The target is a DUF2877 domain-containing protein from Eubacteriales.

Target sequence: MKYHITETASFAAGILSQYSTGTVHSVYRKTINLHLGPALVALQAASSPLSPVSLITDLQAPEMEALSIQPEDPVSTDGQSITIHSHGTRIIFNLSDALVFDSFLPDQAVPVDTSAVKEAICLSGSGGFSELFSPEPQKDSSDFGKEAFLAVAGKRLEDARHLAASSCYEESSTSLAGLIGLGIGLTPSGDDFLCGFLAGLRFAGQWEHPFARLLRKEISQHLGDTNDISRTFLSCALQGHFSRPVKELPCPDSRKILSSFSQIGHSSGIDTLCGIFYASCFFAAFS

Starting minibinder sequence: MSRKYEKMTPGEQSEYLRRELERVVERAERIGASEADSVELLGEFLFKVHPFIENARALSVAEEVVKGVELPEVKRALNEMIDFLRELVAAQ

In silico complex, binder last:
Amino acid sequence: MKYHITETASFAAGILSQYSTGTVHSVYRKTINLHLGPALVALQAASSPLSPVSLITDLQAPEMEALSIQPEDPVSTDGQSITIHSHGTRIIFNLSDALVFDSFLPDQAVPVDTSAVKEAICLSGSGGFSELFSPEPQKDSSDFGKEAFLAVAGKRLEDARHLAASSCYEESSTSLAGLIGLGIGLTPSGDDFLCGFLAGLRFAGQWEHPFARLLRKEISQHLGDTNDISRTFLSCALQGHFSRPVKELPCPDSRKILSSFSQIGHSSGIDTLCGIFYASCFFAAFS
Amino acid sequence: MSRKYEKMTPGEQSEYLRRELERVVERAERIGASEADSVELLGEFLFKVHPFIENARALSVAEEVVKGVELPEVKRALNEMIDFLRELVAAQ
């Protein structure tokens, strides 16, 4: 059984060059996550959105399901092929001709249209963080989960802003890092927001600002407060690696921004976009 | 802390969650928390532990703890959390 990887992220390619053996971590309809050493990489169906850990295959979702790959199946790689041993057969993905997406976002000030970003957030109709930036937030929440999320997230963002305005950078960074794990699911809203905030640091050229250094340290020290999948994305963001929608964000069109970020999944893309927006407002106050 | 929880026996996990939830409830009652403040305090507890816990265990613990809650605003907030956990268990 021989298949192809059509596109890979540069971060994922780096993982494949460092580690030669592993196991299948988890299997979903469009994604098979692989453990390689301490890292995760994701085999994804064709046309899937590209993340820093993506290995985009030439297979559609039904074809991927038909492989019958299971958690704990052995994985090996020589950097040019990935082999999964499943039920006595060898399934091989060749990546020697794969396009490489550079997932690294330079720490370099670039113009991001914050009005277009804000407009995309308001147009999304997404839950999660977008409700904190909406001019008319939904008031009729009957769901503890939504009410608790907005209360906890709102307070942490308000405290972080006030503390930073008072030059209390350690306390501000602790408040933001407390968003790790906030929310339900495989990519909690708080983790996605922090990935966006970290991207915002890159877009502002502020990665080495004293506050940014403290925040990055706090996030790194609390990566254990979330699940393996979301930790992987936060770890990539801490190393300056982001998804294609984030890398392509410098764009004046709010509709394209909304469309691009909505493709990341559920509310995860919009929560990331909220993090980018909040970071831009956060550093505008610094001079 | 999360790694310590995952290494506990089922009985130790239930006892840990009960103690942590009781601590939050006791704090909320001591300060006379409103229902909204109680939702925030319970939310901080829930989101801190949720990545590592079983929903059914959290539900069982919360149903036991709510019986001892005296302040009506705190009790209402905890019952809302219980309803949320019931929905999560049902969706599994």

All structures and outcomes described here are computed predictions, and none has been measured.

## Design 1

The predicted effect of Pro51→Val/Glu80→Lys on binding is positive. In a binder loop, Pro51 only grazes target Gly181 and Asp225, whereas valine rests against Thr226 and Asn227. On binder helix 5, Lys80 keeps the contact with target Phe144 and turns a like-charge approach to Glu147 into a salt bridge. Either change could account for the gain, and this design becomes the template for further substitutions.

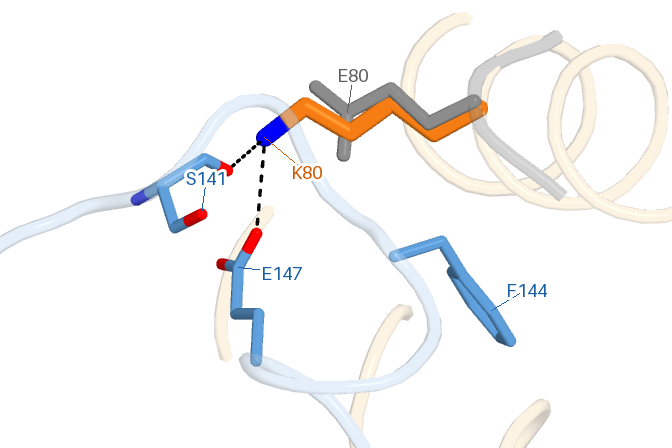
Glu80→Lys near target Phe144 and Glu147, with the old side chain in gray, the new one in orange and target residues in blue. Dashes in these pictures mark polar contacts in a single prediction; only those that persist from model to model count as bonds in the text.

## Design 2

His50→Asn/Met81→Leu in the binder weakens predicted binding. His50, on helix 3, hydrogen-bonds to the backbone of target Gly183 and lies against Ile184, while the shorter asparagine only brushes this loop. Binder position 81 contacts target Phe144 with either side chain, so the lost histidine contacts are the more evident explanation.

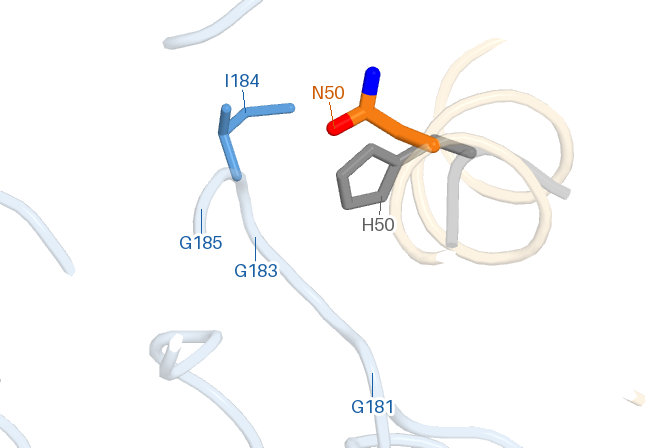
His50→Asn beside target Gly183, Ile184 and Gly185.

## Design 3

Phe52→Ala/Phe84→Tyr, compared with the template, is predicted to reduce affinity. Alanine gives up the contact that the loop residue Phe52 makes with target Asp225. On binder helix 5, Tyr84 retains target Phe144 and Gly145 but loses Ile184, perhaps because its hydroxyl suits this nonpolar site poorly. Binder Leu42 also separates from target Phe144.

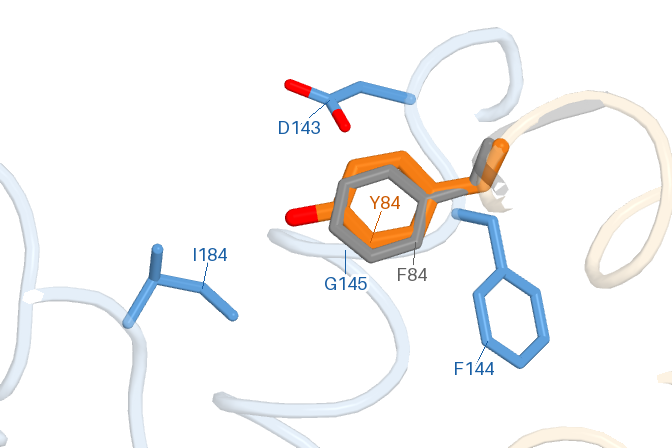
Phe84→Tyr among target Phe144, Gly145 and Ile184.

## Design 4

With Glu40→Val/Leu42→Trp in binder helix 3, predicted binding goes down sharply. Glu40 extends along target Ala151, Val152 and Lys155, but the shorter valine reaches only Ala151. Tryptophan scarcely meets target Phe144, against which leucine packs, suggesting that the larger ring fits poorly.

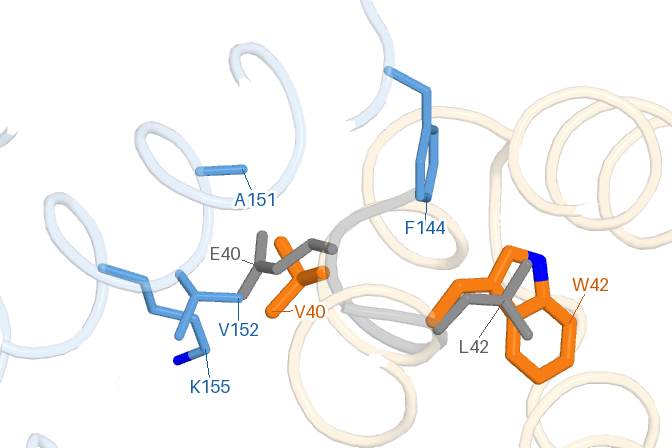
Glu40→Val/Leu42→Trp with target Phe144, Ala151, Val152 and Lys155.

## Design 5

The expected effect of Leu42→Trp/Met81→Gly is that binding gets much weaker. Here binder Trp42 does pack against target Phe144, but Gly81 loses nearly all of methionine's contact with that ring and may also destabilize helix 5. Both designs containing Trp42 fare badly, which casts suspicion on it, although neither tests it alone.

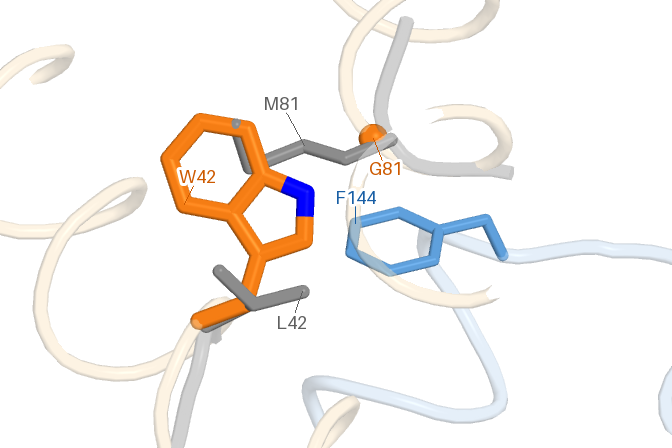
Leu42→Trp/Met81→Gly around target Phe144.

## Design 6

For modelled binding, Leu42→Ile/Phe47→Arg is very harmful. Binder Ile42 preserves the contact with target Phe144. Phe47, on binder helix 3, spans a nonpolar patch formed by target helix residues Ala148 and Phe149 and loop residues Leu182, Gly183 and Ile184. Arginine hydrogen-bonds to the backbone of target Ile180 but abandons most of this patch and brings its positive charge near target Arg156, which probably explains much of the loss.

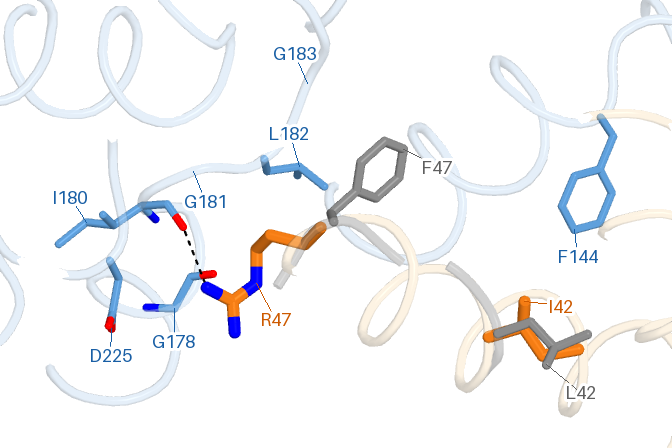
Leu42→Ile/Phe47→Arg with target Phe144, Ile180, Gly181 and Leu182.

## Design 7

The effect of Glu44→Trp/His50→Ser on computed binding is negative. On binder helix 3, tryptophan forfeits the salt bridge to target Arg156 and only skims Val152. Serine keeps neither of histidine's contacts with target Gly183 and Ile184. New hydrogen bonds from binder Lys48 to the target backbone at Gly178 and Ile180 apparently do not compensate.

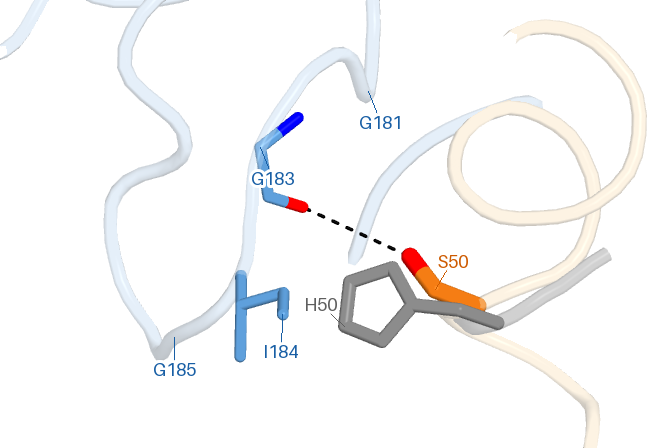
His50→Ser beside target Gly183 and Ile184.

## Design 8

Pro10→Asp/Leu46→Phe strengthens predicted binding to the target. Position 10, on binder helix 2, makes no consistent target contact before or after. Position 46, on helix 3, meets target Phe144 with either side chain, and binder Phe84 gains a contact with target Asp143. Aromatic packing at position 46 may help, as may an indirect effect of Asp10, but the contacts do not settle the cause. Both substitutions join those of design 1 in the new template.

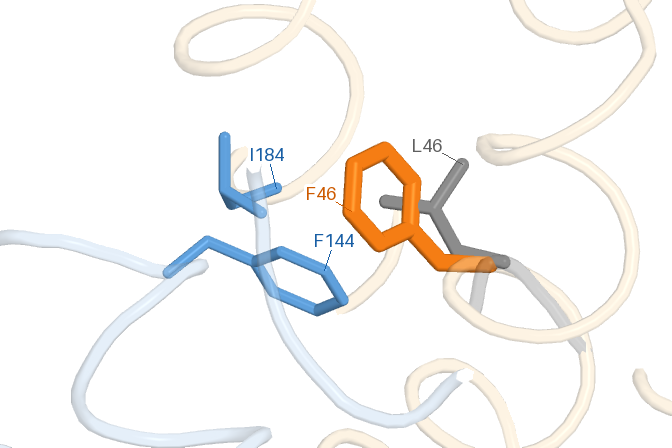
Leu46→Phe with target Phe144 and Ile184.

## Design 9

Met81→Ile/Phe84→Lys, compared with the new template, is predicted to reduce affinity greatly. In the template, both binder residues lie against target Phe144, and Phe84 also covers target Asp143, Gly145 and Ile184. The variant cannot be placed reliably on the target, so its contacts are unknown. Replacing an aromatic ring with a charge at this largely nonpolar site is a plausible cause.

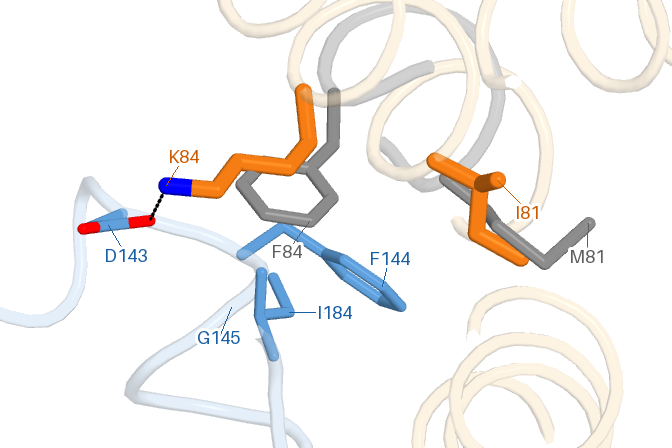
Met81→Ile/Phe84→Lys with target Asp143, Phe144, Gly145 and Ile184.

## Design 10

With Arg23→Lys/Val39→Ile, predicted binding stays about level. Binder position 23, on helix 2, keeps its charge and has no persistent target contact. On helix 3, Ile39 meets target Phe144, Glu147 and Ala148 just as valine does, so the extra carbon seems tolerated. The template is unchanged.

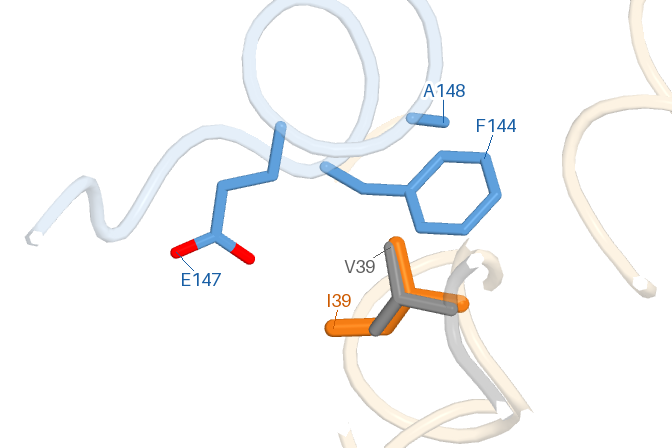
Val39→Ile against target Phe144, Glu147 and Ala148.

## Design 11

The expected effect of Val39→Ile/Glu87→Arg is that binding gets neither appreciably stronger nor weaker. Binder Ile39 again reproduces valine's contacts. On helix 5, Arg87 forms a salt bridge with target Asp143, where the template's glutamate has no stable contact. The pair may be too exposed to solvent to add much, and neither substitution is carried forward.

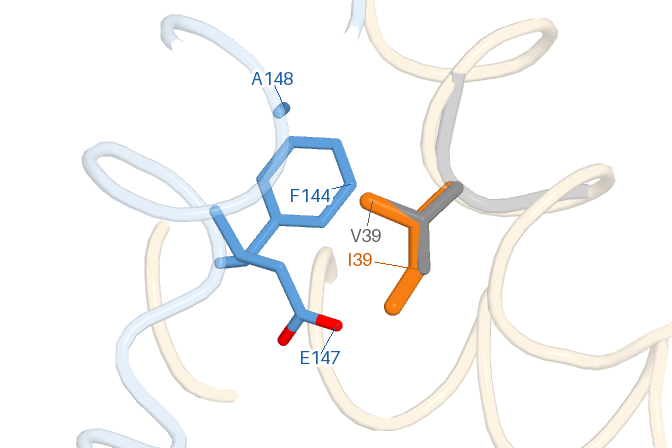
Val39→Ile beside target Phe144, Glu147 and Ala148.

## Design 12

For predicted binding, Val39→Phe/Gly43→Ala is strongly detrimental. Binder Phe39 keeps valine's partners, and Ala43 presses on target Ala148, which glycine only lightly touches. However, binder Glu40 loses target Ala151 and Val152, and binder Leu42 loses target Phe144. Added bulk at either position may wedge helix 3 away from the target helix.

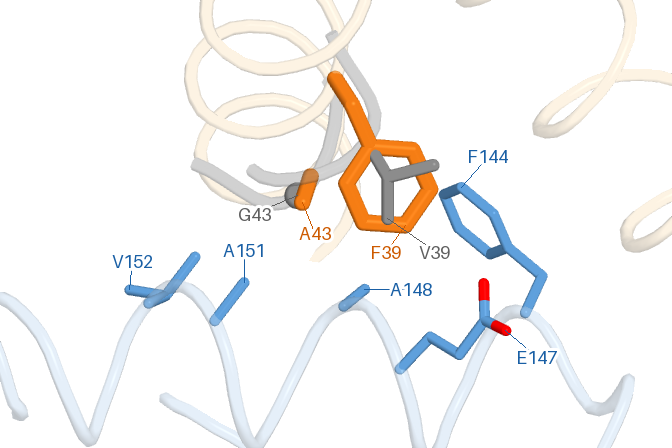
Val39→Phe/Gly43→Ala facing target Phe144, Ala148, Ala151 and Val152.

## Design 13

The computed effect of Phe47→Gln/Phe84→Val on binding is strongly negative. In the template, both binder rings link the target helix to the loop bearing Ile184. No dependable arrangement of the complex emerges for the variant, but a polar glutamine and a small valine presumably cannot replace that broad nonpolar packing.

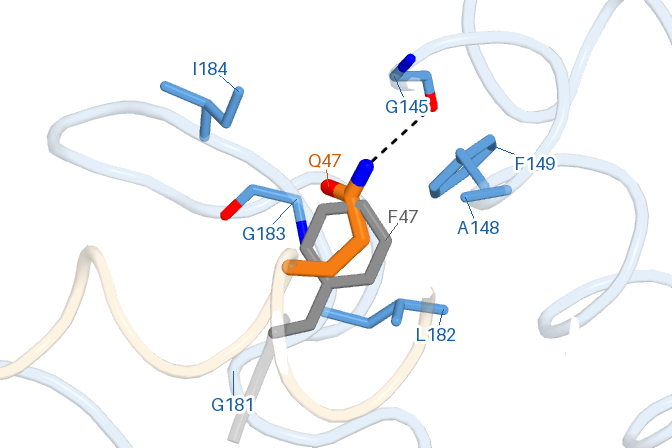
Phe47→Gln with target Ala148, Phe149, Leu182, Gly183 and Ile184.

## Design 14

Gly43→Glu/Phe52→Leu in the binder greatly weakens predicted binding. In the template, Gly43 sits near target Phe144, Ala148 and Val152, while binder Phe52 rests on target Asp225 and Thr226. The variant's placement is too uncertain to assign contacts. A lack of room for glutamate would agree with design 12, though losing the Phe52 ring may also contribute.

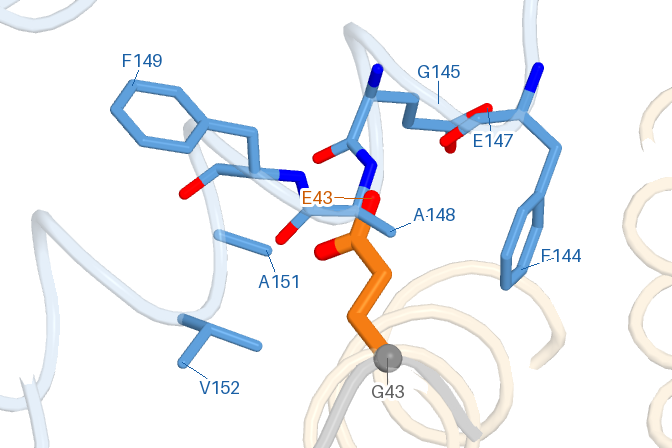
Gly43→Glu, with the variant laid onto the template's pose, near target Phe144, Ala148 and Val152.

## Final design

The best design overall is design 8, which carries Pro10→Asp/Leu46→Phe/Pro51→Val/Glu80→Lys. It is predicted to bind far better than the starting minibinder, and its interface is modelled with confidence.

Final sequence: MSRKYEKMTDGEQSEYLRRELERVVERAERIGASEADSVELLGEFFFKVHVFIENARALSVAEEVVKGVELPEVKRALNKMIDFLRELVAAQ

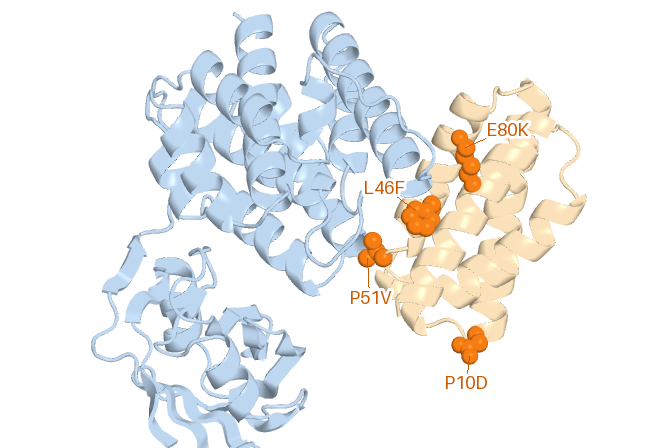
The final complex, with the target in pale blue, the binder in pale orange and side chains that differ from the start as orange spheres.

Because substitutions come in pairs, preferences at single positions are inferences. The predictions favor a binder that surrounds target Phe144 with nonpolar side chains, here Val39, Leu42, Phe46, Met81 and Phe84, and uses Phe47 and Phe84 to bridge the target helix and the Ile184 loop. At the edges, they favor binder His50, Val51 and Phe52 against the target loops, a long side chain such as Glu40 along the target helix, and Glu44 and Lys80 opposite target Arg156 and Glu147, respectively.

Isoleucine appears acceptable at binder position 39, and an extra salt bridge from position 87 brings no evident gain. The predictions argue against added bulk at Gly43, large rings at positions 39 and 42, removal of the side chain at 81, shorter side chains at 50 and 52, and polar, charged or small replacements for Phe47 and Phe84.